User: The target is a DUF5666 domain-containing protein from Niastella, possibly just one domain of it, and the binder is a nanobody.

Target: MAKSAKKAKPKPKPSIKTKGETVKPQALTASSLVATEAPHSQQVNIAFTFTGGLGQATAVLFRRGVLINMQSVSNSGNINFSNVQTGDVVAVNGVCAGKAVVAINTDTVPDSPEEFTAGLIIASYLIK

Starting nanobody: EVQLVESGGGLVQAGGSLRLSCVASGITLELHFMAWYRQPPGNERDWVATIKSSKPKYADSVKGRFTVSRDNAKNTLYLQMNSLEPEDTATYYCWDFEDTIWGQGTLVTVSS

Modelled complex:
């Protein structure tokens, strides 16, 4: 009898999805289009590993294009965000003298971990 | 209460192979995102491989040589290491992303 709760209809507003529209590299701005109410928040850990040199990075949590939280690491360490929702975006910016690895404890697009060679760290992860 | 115990390390010549094991208790490995990291002597821990659900992912330095897998019946994570190089010498650690717990590590020494 689980189906009778059709109101699982979520919906407040009808779907506004436009067929054929693809928004890929702008996940930062497109995250607001996933206007879904997450019943509860989740914890997201972003682990940074710097090897062969020093590094630093900042992770910025965006929800529908609005900055919600921001934290930084100097060298290897972890950033934890609470109250993260599906559709949020974690933007990562940093610099490393050697190799850097960015690993996120939840499913993301693109997938993690990602490796970065010496230079700039620029990445954006949609939280699924 | 969660424990991860790595084993299978040892001394091996370059070109050789080893299989590492990580036995978990207090969690069901199949339900967790798991990884192998390694720490070369005098250096920081570095990512080796991750398995999320059934999807493995590998660091570039080990891709094609290492394979991560698990045996859900034994609640054990494996790392098969082939074509070992001296640069693979490190203490290898099993990692559970959700519990942030390391095991004690198992030392792999690859000699020329």
């Amino acid at each position: 009898m689980a189906k009778s709760a059709k109101k699982a209809k979520p919906k407040p507003k009808p779907s506004i999805k436009t067929k054929g529209e693809t928004v890929k590299p702008q996940a930062l701005t497109a995250s607001s289009l996933v206007a879904t109410e997450a019943p509860h928040s989740q914890q997201v850990n972003i682990a940074f590993t710097f090897t062969g040199g020093l590094g630093q990075a900042t992770a910025v949590l965006f929800r529908r294009g609005v900055l919600i939280n921001m934290q930084s690491v100097s060298n290897s360490g972890n950033i934890n965000f609470s109250n993260v929702q599906t559709g949020d975006v974690v933007a990562v910016n940093g610099v490393c003298a050697g190799k850097a690895v960015v690993a996120i404890n939840t499913d993301t697009v693109p997938d993690s971990p990602e490796e970065f060679t010496a230079g700039l760290i620029i990445a954006s992860y949609l939280i699924k | 209460e969660v424990q991860l115990v790595e084993s299978g390390g040892g001394l091996v010549q370059a070109g050789g192979s080893l299989r590492l094991s990580c036995v978990a208790s207090g969690i069901t490995l199949e339900l967790h995102f798991m990884a192998w990291y390694r720490q070369p002597p005098g250096n920081e821990r570095d990512w080796v491989a991750t398995i999320k659900s059934s999807k493995p992912k590998y660091a570039d330095s080990v891709k094609g040589r290492f394979t991560v897998s698990r045996d859900n019946a034994k609640n054990t994570l494996y790392l098969q290491m082939n074509s070992l190089e001296p640069e693979d010498t490190a203490t290898y650690y099993c990692w559970d992303f959700e519990d942030t717990i390391w095991g004690q590590g198992t030392l792999v020494t690859v000699s020329s």

Where is the site?

Model: It spans target strands bearing N45, K99, A103 and E115, and loop residues including N105, D107, D111 and P113. Numbering is sequential, without an antibody scheme. Every structure and binding verdict here is computed rather than measured.

User: Does F33L+F97W in the nanobody weaken the interaction?

Model: Yes, the predicted interaction weakens. In CDR3, W97 extends beyond target N105 to A103, I104 and P113. In CDR1, the smaller L33 keeps target N105 but loses T106 and D107. Either swap could be responsible.

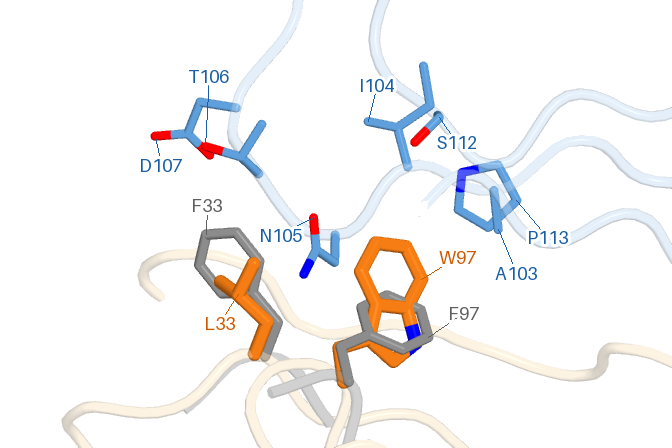
F33L+F97W near target A103–D107 and P113, with old side chains gray, new ones orange and target residues blue. In every panel, a dashed line is a polar contact in that particular model; a bond that most other predictions lack is treated as absent in the text.

User: Is A59R a gain or a loss?

Model: A large predicted loss. In CDR2, A59 only grazes target E115. Arginine brings positive charge near target K99, though bulk may matter as much as repulsion.

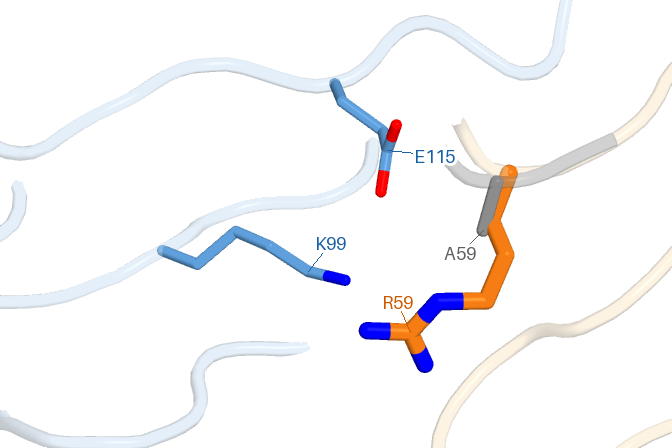
A59R with target K99 and E115.

User: Rate A59F.

Model: Very harmful, by prediction. The ring still only grazes target E115, and the pose shifts, pulling binder F33 off target T106 and D107. Both large replacements fare badly, suggesting little room here.

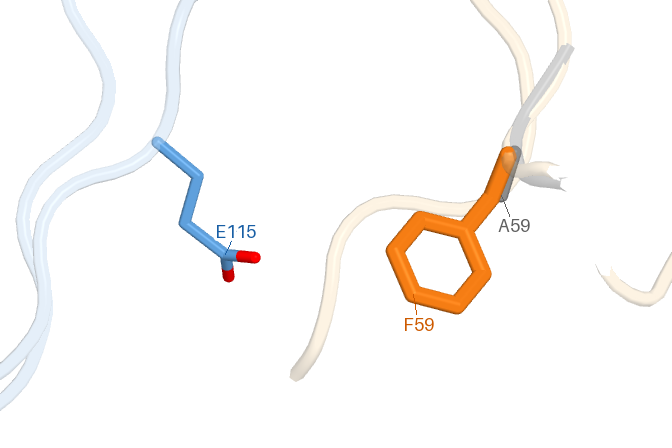
A59F with target E115, the old binder overlaid on the new pose.

User: Good or bad for binding: K52R+F97Q?

Model: Very good, as modelled, and it becomes the running best. F97 merely rests against target N105, whereas Q97 also hydrogen-bonds to N45's side chain and the backbones of N45 and A103. An amide, both donor and acceptor, plausibly suits these polar groups. In CDR2, R52 retains lysine's salt bridge to target D111 and bond to the S112 backbone, but loses those to I104 and T106. This mutant cannot apportion the credit.

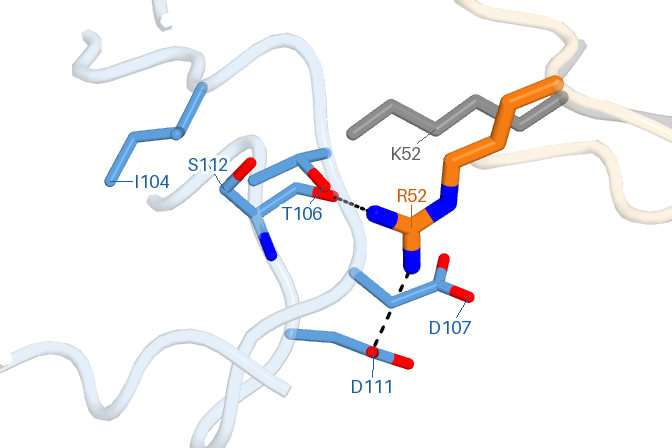
K52R with target I104, T106, D107, D111 and S112.

User: Is F33S+Q97L predicted to bind more strongly than that?

Model: No, far more weakly. Leucine's side chain cannot hydrogen-bond, and position 97 keeps only its packing on target N105. S33 hardly reaches N105, where phenylalanine covered target I104 through T106.

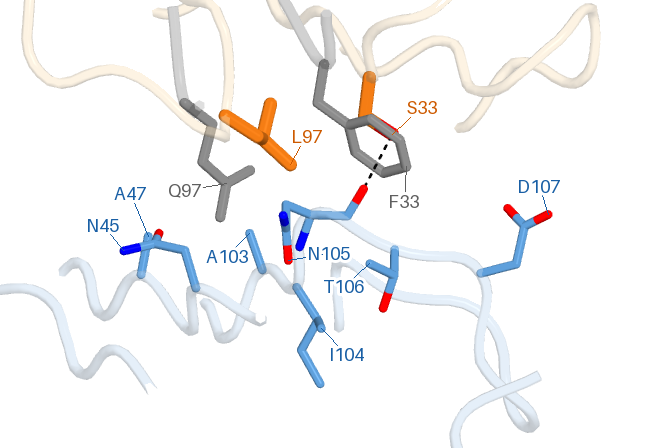
F33S+Q97L with target N45 and A103–D107.

User: If we introduce F33Y+T50R, should we expect improvement?

Model: No, expect a decline. Y33 trades target T106 for A103. In CDR2, R50 keeps threonine's contact with target P113, adding a salt bridge to D111 and a bond to the S112 backbone. But the pose shifts and framework contacts with target T49 and T51 disappear, perhaps outweighing those additions.

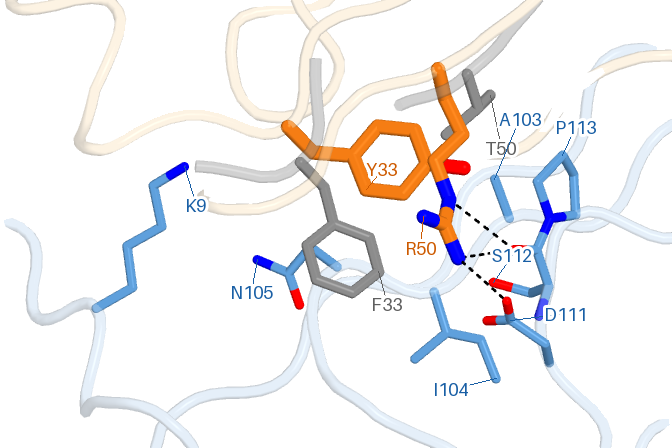
F33Y+T50R with target A103–N105 and D111–P113.

User: Does T50G weaken the interaction?

Model: Yes, sharply in the prediction, which finds no reliable binding arrangement. Glycine removes the side chain resting on target P113, and may also loosen the binder's backbone.

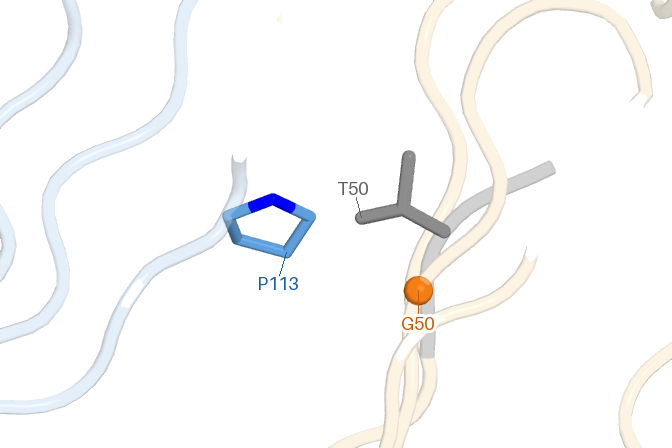
T50G with target P113.

User: Is L31G+F33D+R52E+T100P a gain or a loss?

Model: A large predicted loss, with no trustworthy pose. L31 has no steady contact to lose, and T100 only brushes target N45 and N78. However, F33's packing ring becomes an acid, and R52's charge reverses beside target D111. Repulsion is plausible, but no swap is isolated.

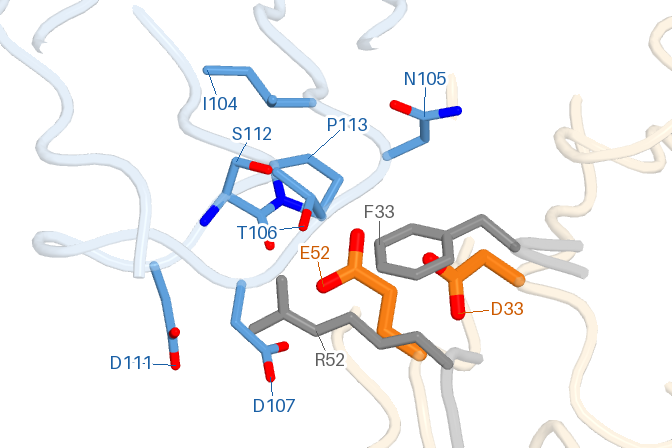
F33D and R52E overlaid on the earlier pose, with target I104–D107 and D111–P113.

User: Rate T100Q.

Model: Neutral, by prediction. The longer CDR3 side chain lies against target N78 and hydrogen-bonds to N80, while binder R45 loses a backbone bond to target T51. The swap is not kept.

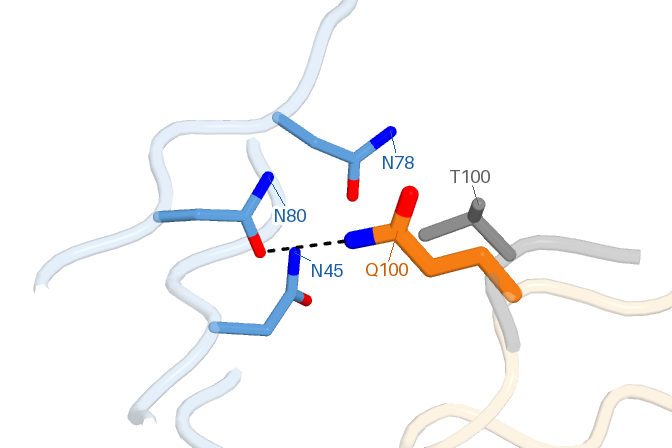
T100Q with target N45, N78 and N80.

User: Good or bad: E98N?

Model: Good, as modelled, making a new running best. In CDR3, E98 packs against target N105, while N98 scarcely meets it, so contacts don't explain the gain. Shedding negative charge may help.

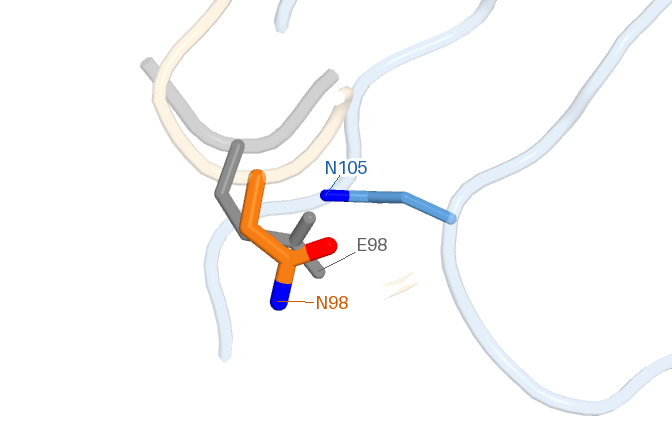
E98N with target N105.

User: Is F33L+K57V+Q97S+N98T predicted to bind more strongly?

Model: No, far more weakly, and in a different pose. In CDR2, V57 loses lysine's bonds to the target's D111 and P113 backbones, lying against V101, P113 and E115 instead. The short S97 keeps a bond to target N45 but loses glutamine's backbone bonds. L33 and T98 both touch target N105. Blame cannot be assigned to one swap.

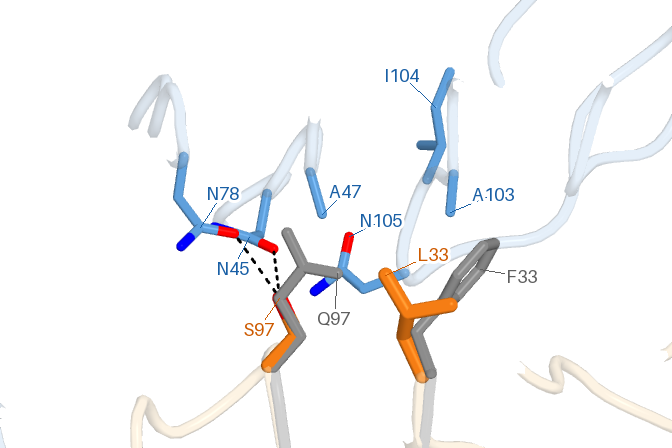
F33L and Q97S with target N45 and A103–N105, the old binder overlaid on the new pose.

User: If we introduce Q97L alone, should we expect improvement?

Model: No, expect a decline. L97 still packs against target A103 and N105, and its backbone bonds to N45, but the amide's hydrogen bonds are gone. With the swap isolated, those bonds look valuable.

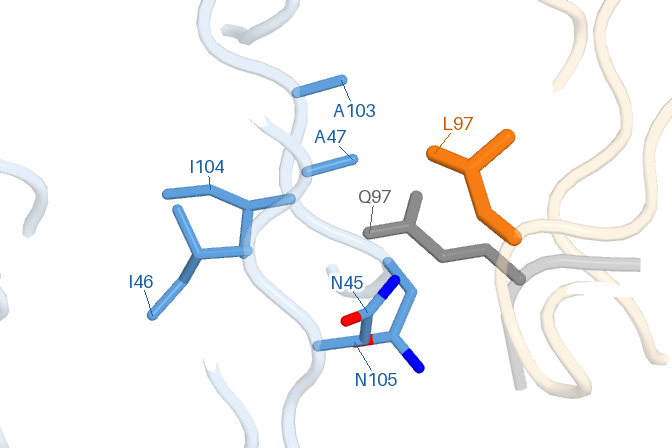
Q97L with target N45, A103 and N105.

User: Does T28L weaken the interaction?

Model: No, the predicted interaction is essentially unaffected. Neither residue at this CDR1 position keeps steady contact with the target, and the running best stands.

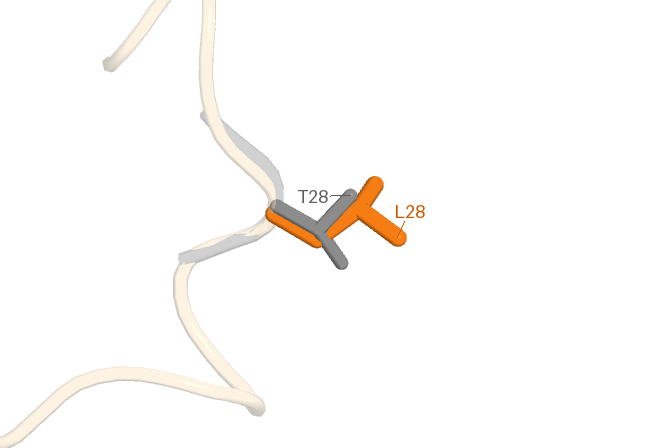
T28L, with no target residue near enough to draw.

User: Is T28L+F33S+K57Y+T100Q a gain or a loss?

Model: A predicted gain, and all four carry into the running best. Y57 replaces lysine's backbone bonds with packing on target D111 and P113; aromatic rings often sit well against proline. S33 keeps target N105 but releases T106, while binder R52 gains backbone bonds to target I104 and T106, perhaps using the freed space. Q100 bonds to target N80, and L28 makes no steady contact. T28L and T100Q were each neutral alone, hinting at positions 33 and 57 without proving either.

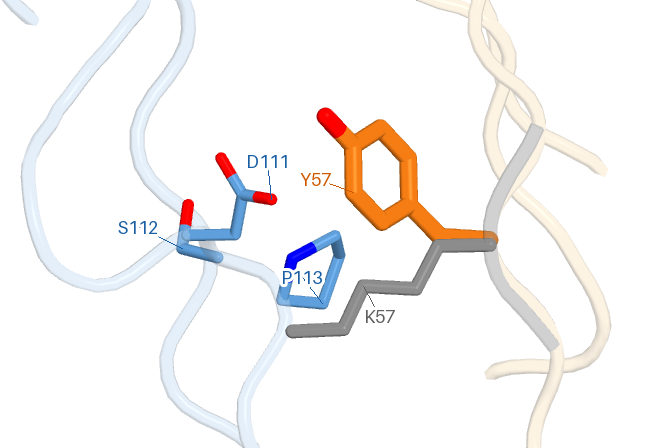
K57Y with target D111, S112 and P113.

User: Rate Y57F.

Model: Neutral, by prediction. Phenylalanine covers the same target D111 and P113, so the hydroxyl seems dispensable. Y57 stays.

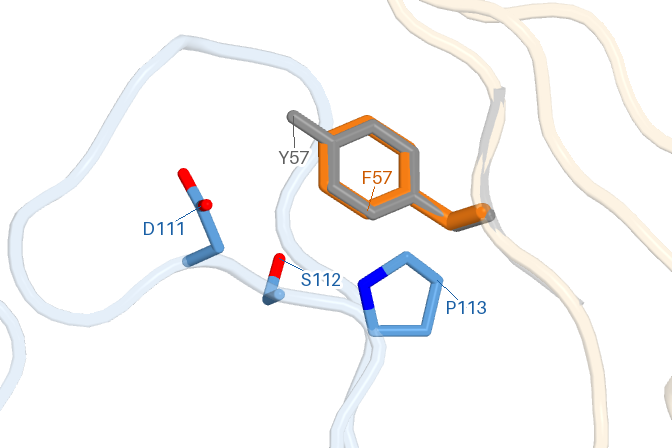
Y57F with target D111, S112 and P113.

User: Good or bad: S33E+R52N+Y58D+N98S?

Model: Very bad, as modelled, with no dependable pose. The swaps remove R52, which now salt-bridges target D107 and bonds to the loop's backbone, and N98, which now hydrogen-bonds to target N105. They also add acids at 33, beside that acidic loop, and 58, which had no steady contact. Their separate costs are unknown.

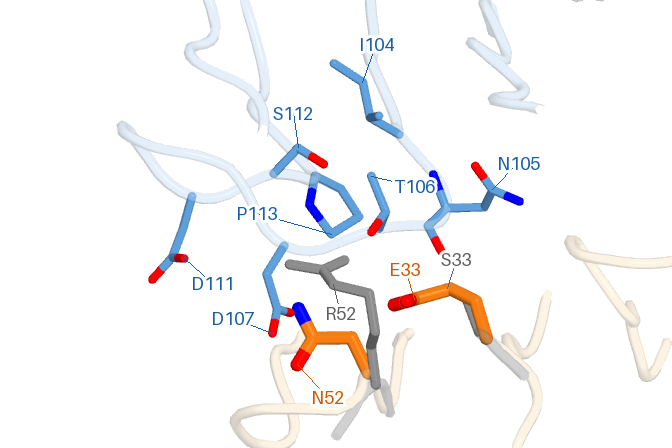
S33E and R52N overlaid on the earlier pose, with target I104–D107 and D111–P113.

User: Which design comes out best, and what does this target want?

Model: The best carries T28L+F33S+K52R+K57Y+F97Q+E98N+T100Q, and is predicted to bind far better than the start.

Final nanobody: EVQLVESGGGLVQAGGSLRLSCVASGILLELHSMAWYRQPPGNERDWVATIRSSKPYYADSVKGRFTVSRDNAKNTLYLQMNSLEPEDTATYYCWDQNDQIWGQGTLVTVSS

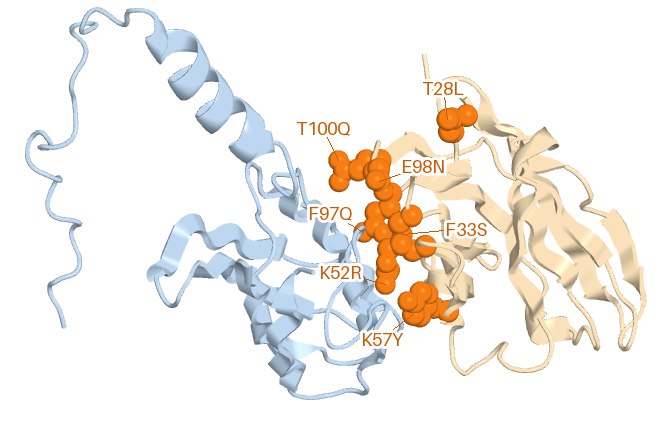
The final complex, target pale blue and binder pale orange, with changed side chains as orange spheres.

The predictions favor glutamine at binder position 97, bonding to target N45 and A103, and asparagine over glutamate at 98, beside target N105. They favor a long, positive side chain at 52, facing the loop that holds target D107 and D111. Target P113 is covered by binder W47, T50 and a ring at 57, either tyrosine or phenylalanine. The framework's D46 salt-bridges target K99, though it is never varied.

Serine works at 33 in the final combination, while 28 and 100 tolerate the swaps tried singly. The predictions discourage bulk at 59, glycine at 50, leucine at 97, and combinations that put an acid at 33 while removing the positive charge at 52.